Mutating a minibinder against a ribonuclease P protein

The target is the ribonuclease P protein component from Microbacteriaceae.

Target sequence: MLAHPNRITRGDDYRRISRRGLRVGARGLVVLGELRTDATAPTRFGFIITKRVGAAVVRNRLRRRLKAISRELLLLVPSGASFVIRVFPEAAAYDYQELRSKVRGAVLTASERLGVRAIPEQCSCGDEVE

Starting binder sequence: QELKRLENYYFFFEGKNVTVQYYPGATKETQAKKLIAEGYSEKEAKSIIDFLFEFIKYEEEDQ

Structure prediction before any mutation:
């Protein structure tokens, strides 16, 4: 589940990020990112899944998958950014690993281009050892 | 047509980051030649440019 502070909920934010955000495309989707004014503010995600993608059952499954992938990405980019993930019909045919690979790659590319500090994925157990 | 400055498109394409300069009005062949001059193979360049044109078309329809 994606917690409330990590969700983009305002339509104005969706519109601004969609128009002015740094765009990173992948087959079947685009990630639009912007820096938050406060670099310590939680990273946020928003999703655009149009009816062209498929029936409601298909769109709801994609939304759940995108939320799960976004939750994982918070471990790498916990603060400082807002990302809108827009999916196209091609994404409906992906299995989870294909979708995850494309979303992660595009988000991390956008994060690098924006200059957002990312935490390296060194320990997958969740514990950091210096 | 309105002359637009070159735009950089950033892609995560086939597992890697690709930056493509889009030249409005140029053909796919012209765009691909520029990528080949940057060091891409002919096959890669055509694949990237095909994707670029699909991506631009899709974004224009979504606006």
């Amino acid at each position: 589940m994606l917690a409330h502070p990590n969700r983009i909920t305002r339509g104005d934010d969706y519109r601004r990020i969609s128009r002015r955000g740094l765009r990173v495309g992948a087959r079947g989707l685009v990630v639009l990112g912007e820096l938050r004014t406060d670099a310590t503010a939680p990273t946020r995600f928003g999703f655009i899944i149009t009816k062209r993608v498929g029936a409601a059952v298909v769109r709801n499954r994609l939304r759940r998958r995108l939320k799960a992938i976004s939750r994982e990405l918070l471990l790498l980019v916990p603060s400082g950014a807002s990302f809108v993930i827009r999916v196209f019909p091609e994404a409906a045919a992906y299995d989870y690993q294909e979708l995850r690979s494309k979303v992660r790659g595009a988000v991390l590319t956008a994060s690098e281009r924006l200059g957002v500090r990312a935490i390296p994925e060194q320990c997958s157990c969740g514990d950091e050892v210096e | 047509q309105e002359l637009k400055r070159l735009e950089n498109y950033y892609f995560f394409f086939e597992g890697k980051n690709v930056t493509v300069q889009y030249y409005p009005g140029a053909t796919k062949e012209t765009q691909a030649k520029k990528l080949i001059a940057e060091g891409y193979s002919e096959k890669e360049a055509k694949s990237i440019i095909d994707f670029l044109f699909e991506f631009i078309k899709y974004e224009e329809e979504d606006q």

Every structure and binding effect here is a computed prediction, not a measurement.

Problem: Assume T19→L, F55→Q and D62→E are introduced into the starting binder, our first reference. Is binding predicted to drop?

Solution: Yes, sharply, and no reliable complex emerges. In the reference, binder T19 hydrogen-bonds to target R113, helix residue F55 rests on target G25, V30 and F88, and D62 forms a salt bridge with target R86. Leucine cannot make that hydrogen bond, and polar glutamine may suit the greasy patch poorly.

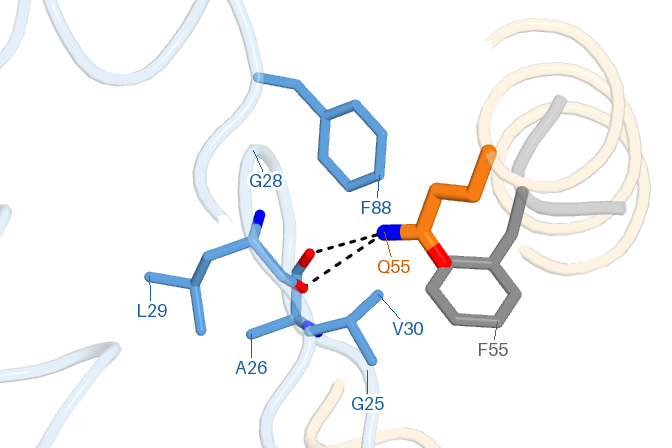
F55→Q near target G25, V30 and F88, with the old side chain gray, the new one orange and target residues blue. Only one of the repeated predictions is pictured each time, with dashes for its possible hydrogen bonds; the text goes by what most predictions agree on, which may be fewer bonds.

Problem: Is the F12→L, F51→H, E61→S mutant predicted to bind more strongly than the reference, or more weakly?

Solution: Much more weakly, with no dependable pose. Binder F12 pairs its backbone with target G25 and lies against the target helix at K102, G105 and A106. Binder F51 covers target A26 and R27, and E61 pairs with target R52. Two hydrophobic side chains shrink and a charge disappears, so the cause is ambiguous.

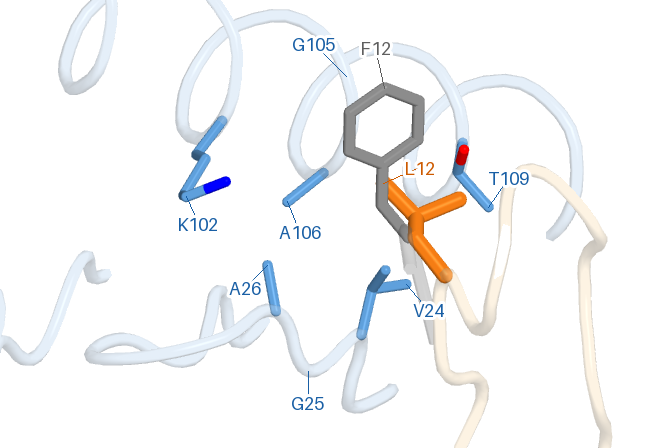
F12→L beside target G25, K102, G105 and A106.

Problem: What is the expected affinity change for Y9→E with Y10→R?

Solution: A decrease, and the binding mode becomes uncertain. Both sit on the binder's first strand, where Y9 only grazes target R23, but Y10 hydrogen-bonds backbone to backbone with target G25 and leans on L22, V24 and R113. Arginine would replace that ring with a positive charge near R113, plausibly a poor fit.

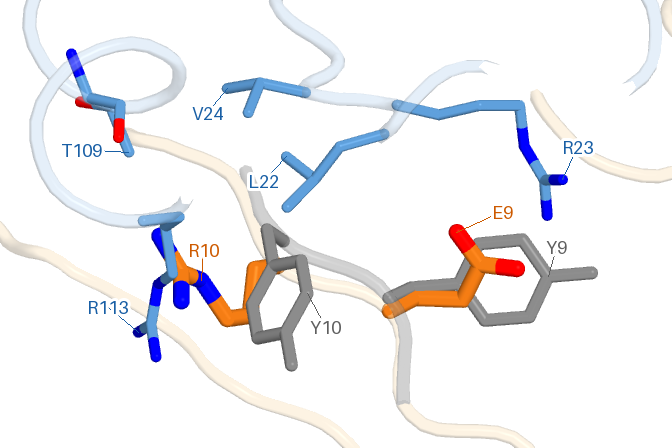
Y10→R and Y9→E overlaid on the reference pose, near target L22, R23, V24 and R113.

Problem: If the binder carries F12→L, F55→E and D62→E, is binding predicted to strengthen?

Solution: No, it weakens greatly, and the model finds no convincing placement. Glutamate keeps the charge that binder D62 offers target R86. At binder position 55, however, it would press a charge against target V30 and F88, which is probably costly.

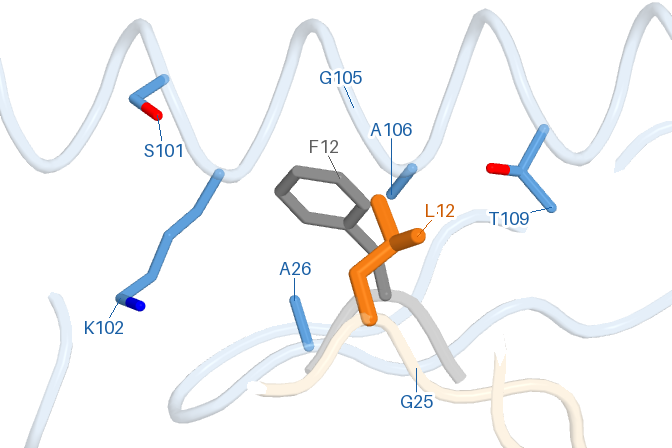
F12→L facing target G25, G105 and A106.

Problem: Assume E7→D, F11→N and F12→L are introduced. Is binding predicted to drop?

Solution: Yes, steeply, leaving no trustworthy pose. Binder E7 merely brushes target R23, whereas F11 and F12 both meet target G25. Removing adjacent rings may undermine the strand pairing, especially as asparagine tends to disfavor strands.

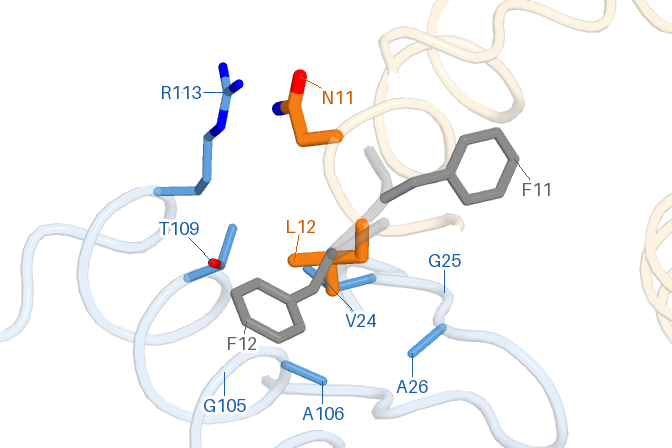
F12→L and F11→N near target V24, G25 and A26.

Problem: Does the model make the F12→L, F13→N mutant a stronger binder or a weaker one?

Solution: A far weaker one, without a settled pose. Binder F13 hardly reaches target R27, though it might support the binder's own fold. F12→L recurs among the weakened mutants, but never alone, so its role remains unproven.

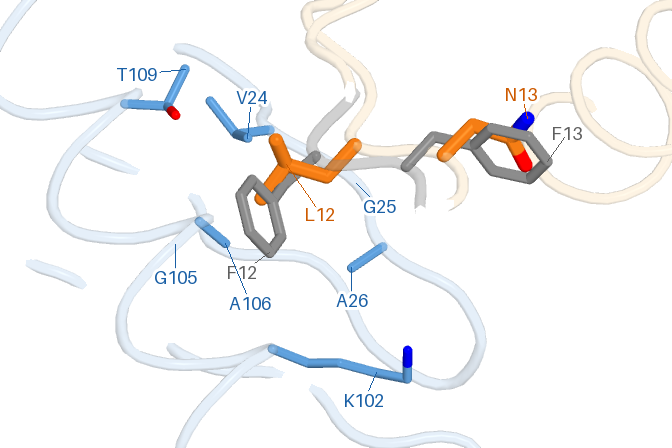
F12→L and F13→N near target G25, A26 and G105.

Problem: What is the expected affinity change for F12→I, F13→L and E61→F?

Solution: A large decrease, again with no reliable complex. Isoleucine usually suits strands, but may fit the target helix differently from binder F12. Phenylalanine also cannot replace the salt bridge from binder E61 to target R52.

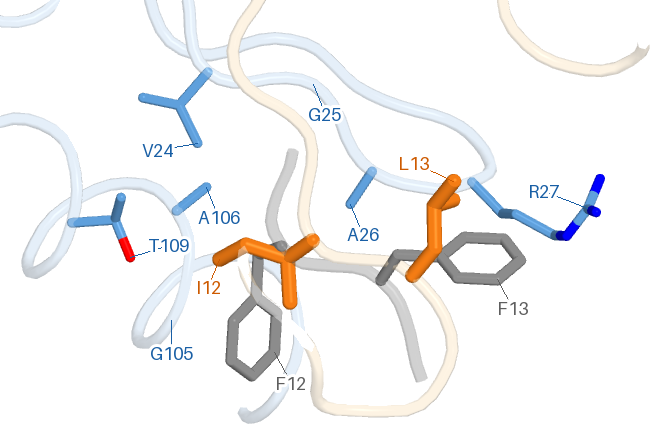
F12→I and F13→L beside target G25, R27 and G105.

Problem: If the binder carries E7→R, F12→Y and E59→L, is binding predicted to strengthen?

Solution: Yes, and this mutant becomes the reference. Binder Y12 preserves the backbone bond to target G25 and the packing on K102, G105 and A106. Binder Y10 replaces T19 in hydrogen-bonding to target R113, and D62 adds packing on target R86. Yet binder L59 gives up a salt bridge to target R23, and R7 brings a like charge near it, so the contacts do not clearly explain the gain.

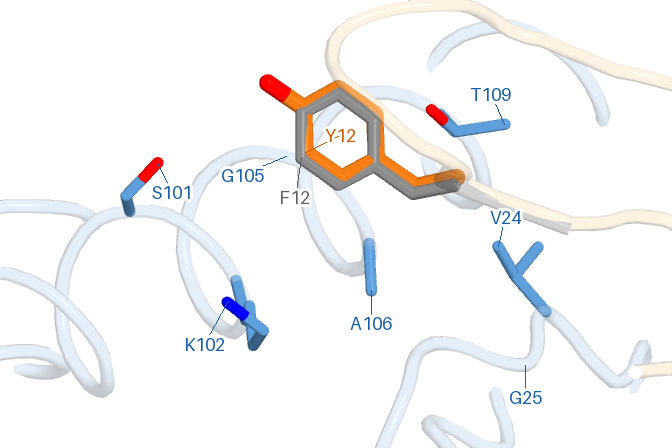
F12→Y against target G25, K102, G105 and A106.

Problem: Assume F11→I, S47→E and F55→M are introduced. Is binding predicted to drop?

Solution: Yes, it drops. Binder M55 retains the contacts with target G25, V30 and F88, but I11 only skims G25, and E47 makes no lasting contact. Binder Y10 loses its hydrogen bond to target R113, and Y12 slips off target K102 and A106. New hydrogen bonds from binder R7 and Y9 to the target apparently fail to compensate.

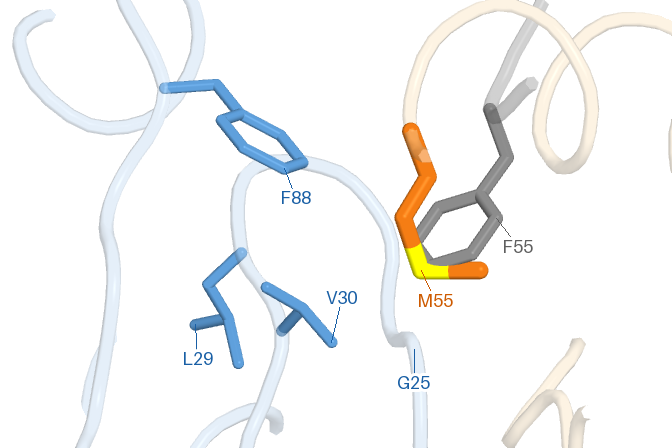
F55→M near target G25, V30 and F88.

Problem: Is the Y10→W, N17→S, F55→L mutant predicted to be a stronger binder or a weaker one?

Solution: A much weaker one, whose pose is unresolved. Tryptophan lacks the hydroxyl that binder Y10 can offer target R113. Serine may be too short to match binder N17's hydrogen bonds to target T109 and E112, and leucine may fit differently against target V30.

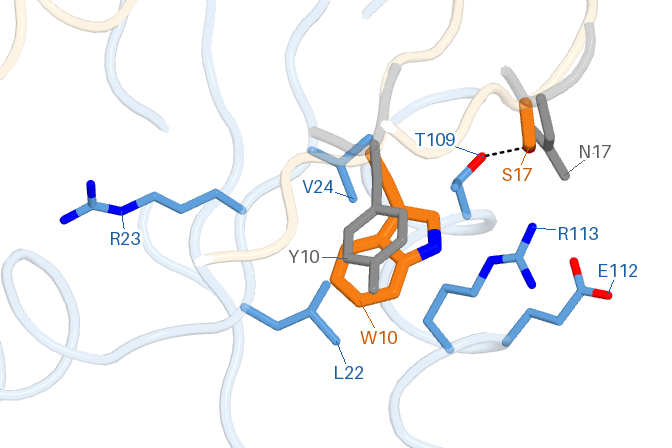
Y10→W and N17→S near target L22, T109, E112 and R113.

Problem: What is the expected affinity change for F11→S, F51→Y and E54→K?

Solution: A steep decrease, with no credible pose. Binder E54 forms a salt bridge with target R27, which lysine would repel, although it might favor nearby target E90. Serine also removes the ring that binder F11 rests on target G25.

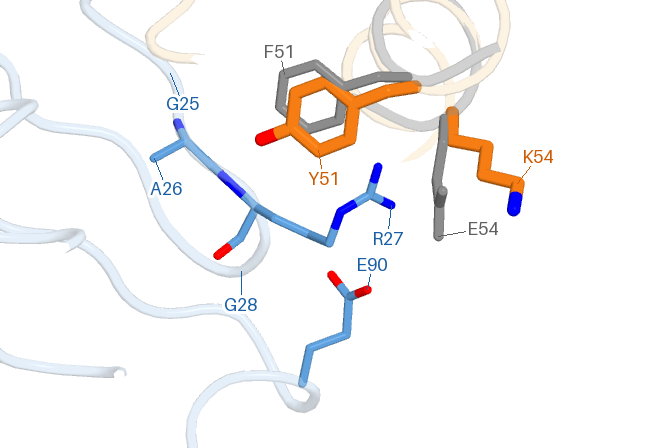
F51→Y and E54→K overlaid on the reference pose, near target A26, R27 and E90.

Problem: If the binder carries F51→Y and F55→W, is binding predicted to strengthen?

Solution: No, it weakens greatly, and the pose becomes unreliable. These binder positions lie one helical turn apart, over target G25, A26, R27 and V30. Enlarging both rings may crowd that surface.

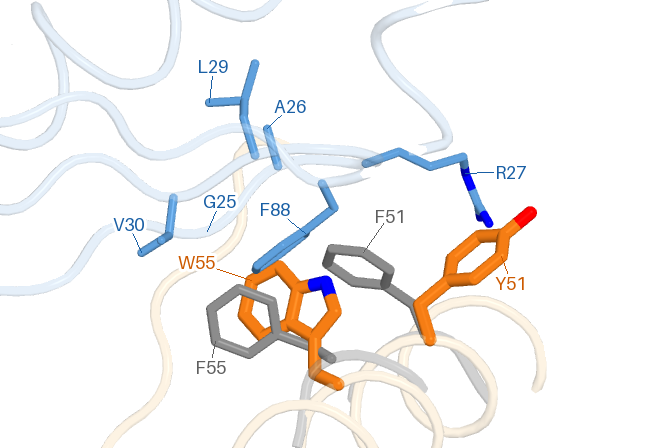
F55→W and F51→Y overlaid on the reference pose, near target G25, A26, V30 and F88.

Problem: Assume F11→I, F51→I and F55→M are introduced. Is binding predicted to drop?

Solution: No, it is predicted to rise, and all three mutations join the reference. Binder I51 reaches target G25 as well as A26 and R27. Binder M55 keeps target G25 and V30, while E54 takes over packing on target F88. Binder I11 only skims G25, and Y12 leaves target K102 and A106. The earlier mutant with I11 and M55 lost ground, which suggests that I51 matters, although that mutant also carried S47→E.

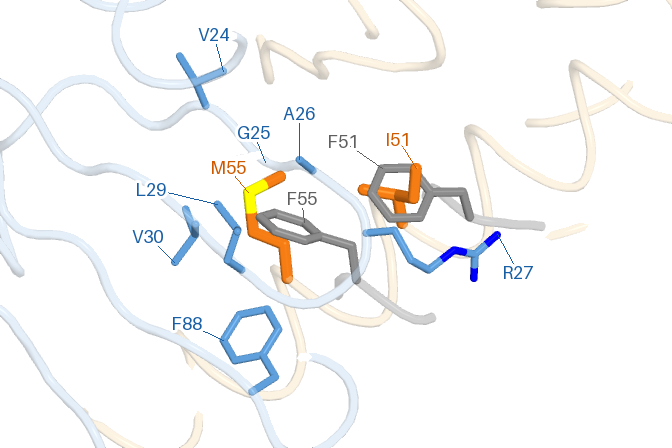
F55→M and F51→I over target G25, A26, R27 and V30.

Problem: Does the model make the I11→L, D50→N, I51→T mutant a stronger binder or a weaker one?

Solution: A far weaker one. Binder L11 packs on target G25, but N50 loses a faint contact with target R27, and T51 holds only target A26. Binder M55 leaves target G25, and E54 leaves target F88. Smaller, more polar threonine probably loosens the helix's seating, though it is not tested alone.

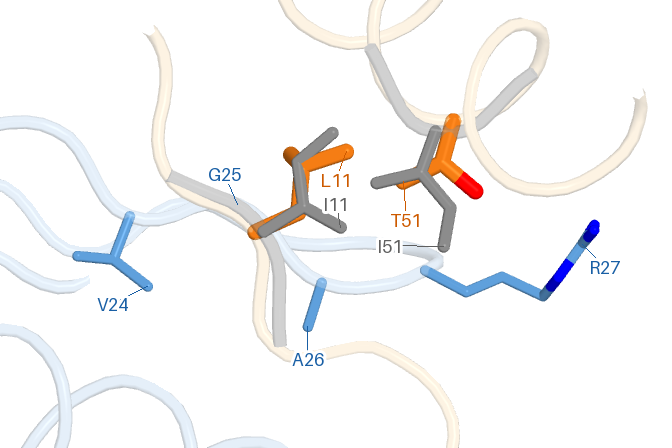
I51→T and I11→L near target G25, A26 and R27.

Problem: What is the expected affinity change for Y12→D, S47→M and Q63→E?

Solution: None to speak of, so the reference stands. Binder D12 keeps both the backbone bond to target G25 and the packing on G105, so a ring seems dispensable in this setting. Binder M47 has no stable contact. Binder E63 gains a salt bridge to target R23, and R7 bonds to the backbone of target G21, without net benefit.

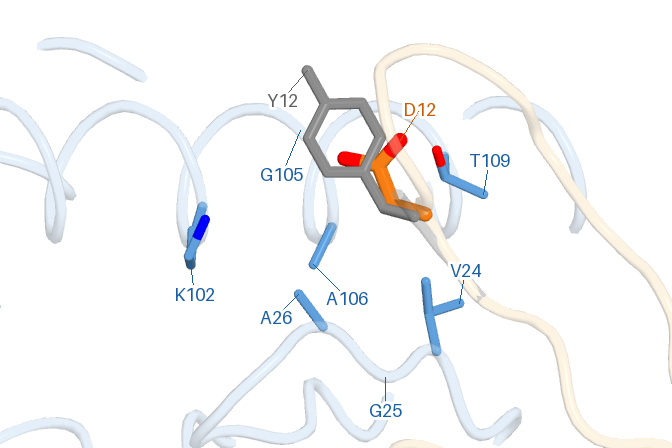
Y12→D beside target G25 and G105.

Problem: If the binder carries L6→M and A32→V, is binding predicted to strengthen?

Solution: Yes, and both are carried forward. Neither binder position 6, in a loop, nor 32, in the first helix, steadily touches the target before or after. Contacts therefore cannot explain the gain, which might come from packing within the binder.

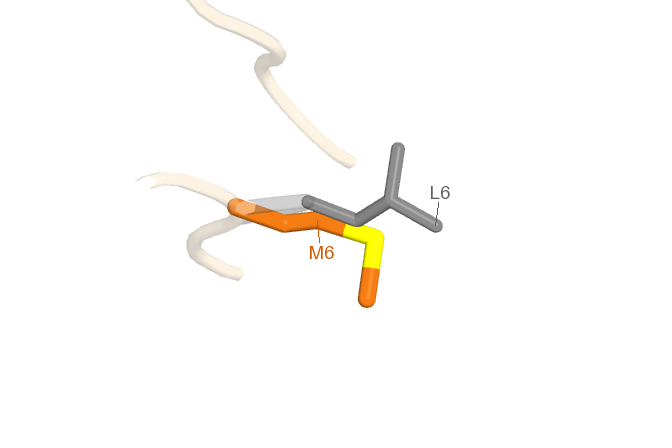
L6→M, with no target residue close enough to draw.

Problem: Assume N17→M, E38→Q and S47→E are introduced. Is binding predicted to drop?

Solution: No, it is predicted to stay level, and the reference is kept. Binder M17 trades a hydrogen bond to target T109 for packing on both T109 and R113, perhaps an even exchange, and Y12 picks up target A26. Binder Q38 makes no steady contact, and E47 only brushes target R27.

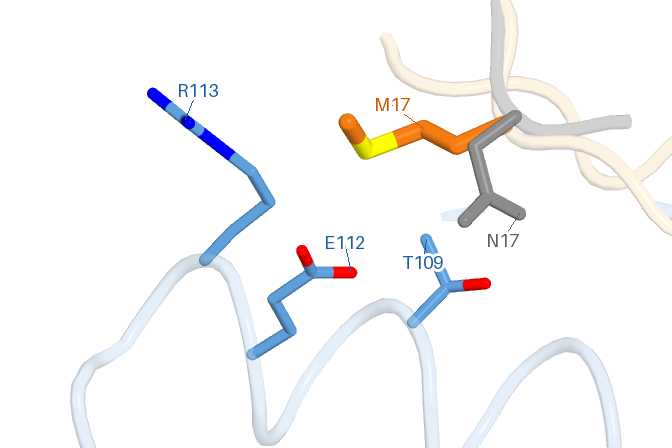
N17→M near target T109, E112 and R113.

Problem: Is the K4→E, E38→Q, S47→E mutant predicted to be a stronger binder or a weaker one?

Solution: Neither; it binds about equally and is not adopted. Binder positions 4 and 38 remain off the interface, and E47, like the serine before it, only grazes target R27. Binder D62 loses some packing on target R86 at no evident cost.

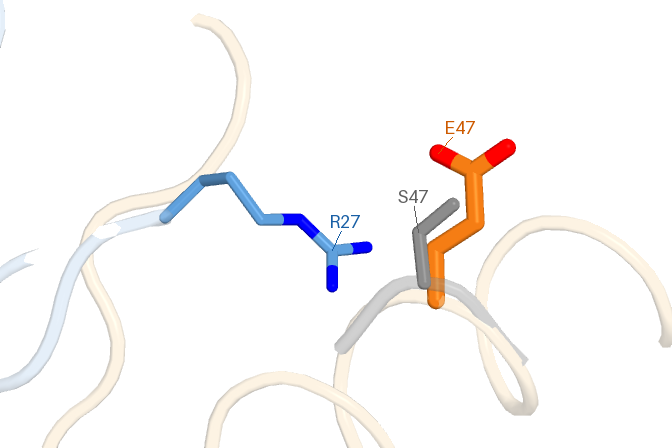
S47→E near target R27.

The best design carries L6→M, E7→R, F11→I, F12→Y, A32→V, F51→I, F55→M and E59→L. It is predicted to bind far better than the start, with a confidently modelled interface.

Final binder sequence: QELKRMRNYYIYFEGKNVTVQYYPGATKETQVKKLIAEGYSEKEAKSIIDILFEMIKYLEEDQ

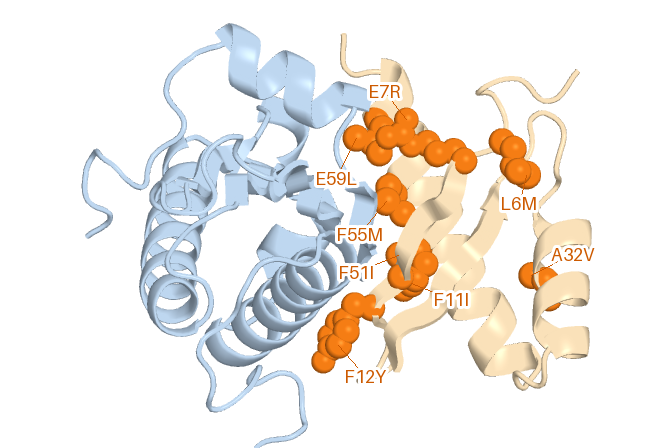
The final complex, with the target pale blue, the binder pale orange and the mutated side chains as orange spheres.

The predictions favor a binder strand that pairs with the target backbone at R23 and G25 through binder positions 10 and 12. Tyrosine at 10 covers target L22, V24 and R113. Position 12 accepts phenylalanine, tyrosine or, in the mutant tested, aspartate, and position 17 accepts asparagine or methionine against target T109.

On the binder helix, they favor moderately sized hydrophobic side chains, I51 and M55, over target G25, A26 and V30, with Y58 on target F88 and L59 on target R23 and L32. Acidic binder residues 61 and 62 meet target R52 and R86.

They disfavor mutants with leucine or isoleucine at binder position 12, arginine or tryptophan at 10, polar residues at 11, 51 or 55, or larger rings at 51 and 55. Each of these comes with other mutations, so the warnings apply most firmly to the combinations tried.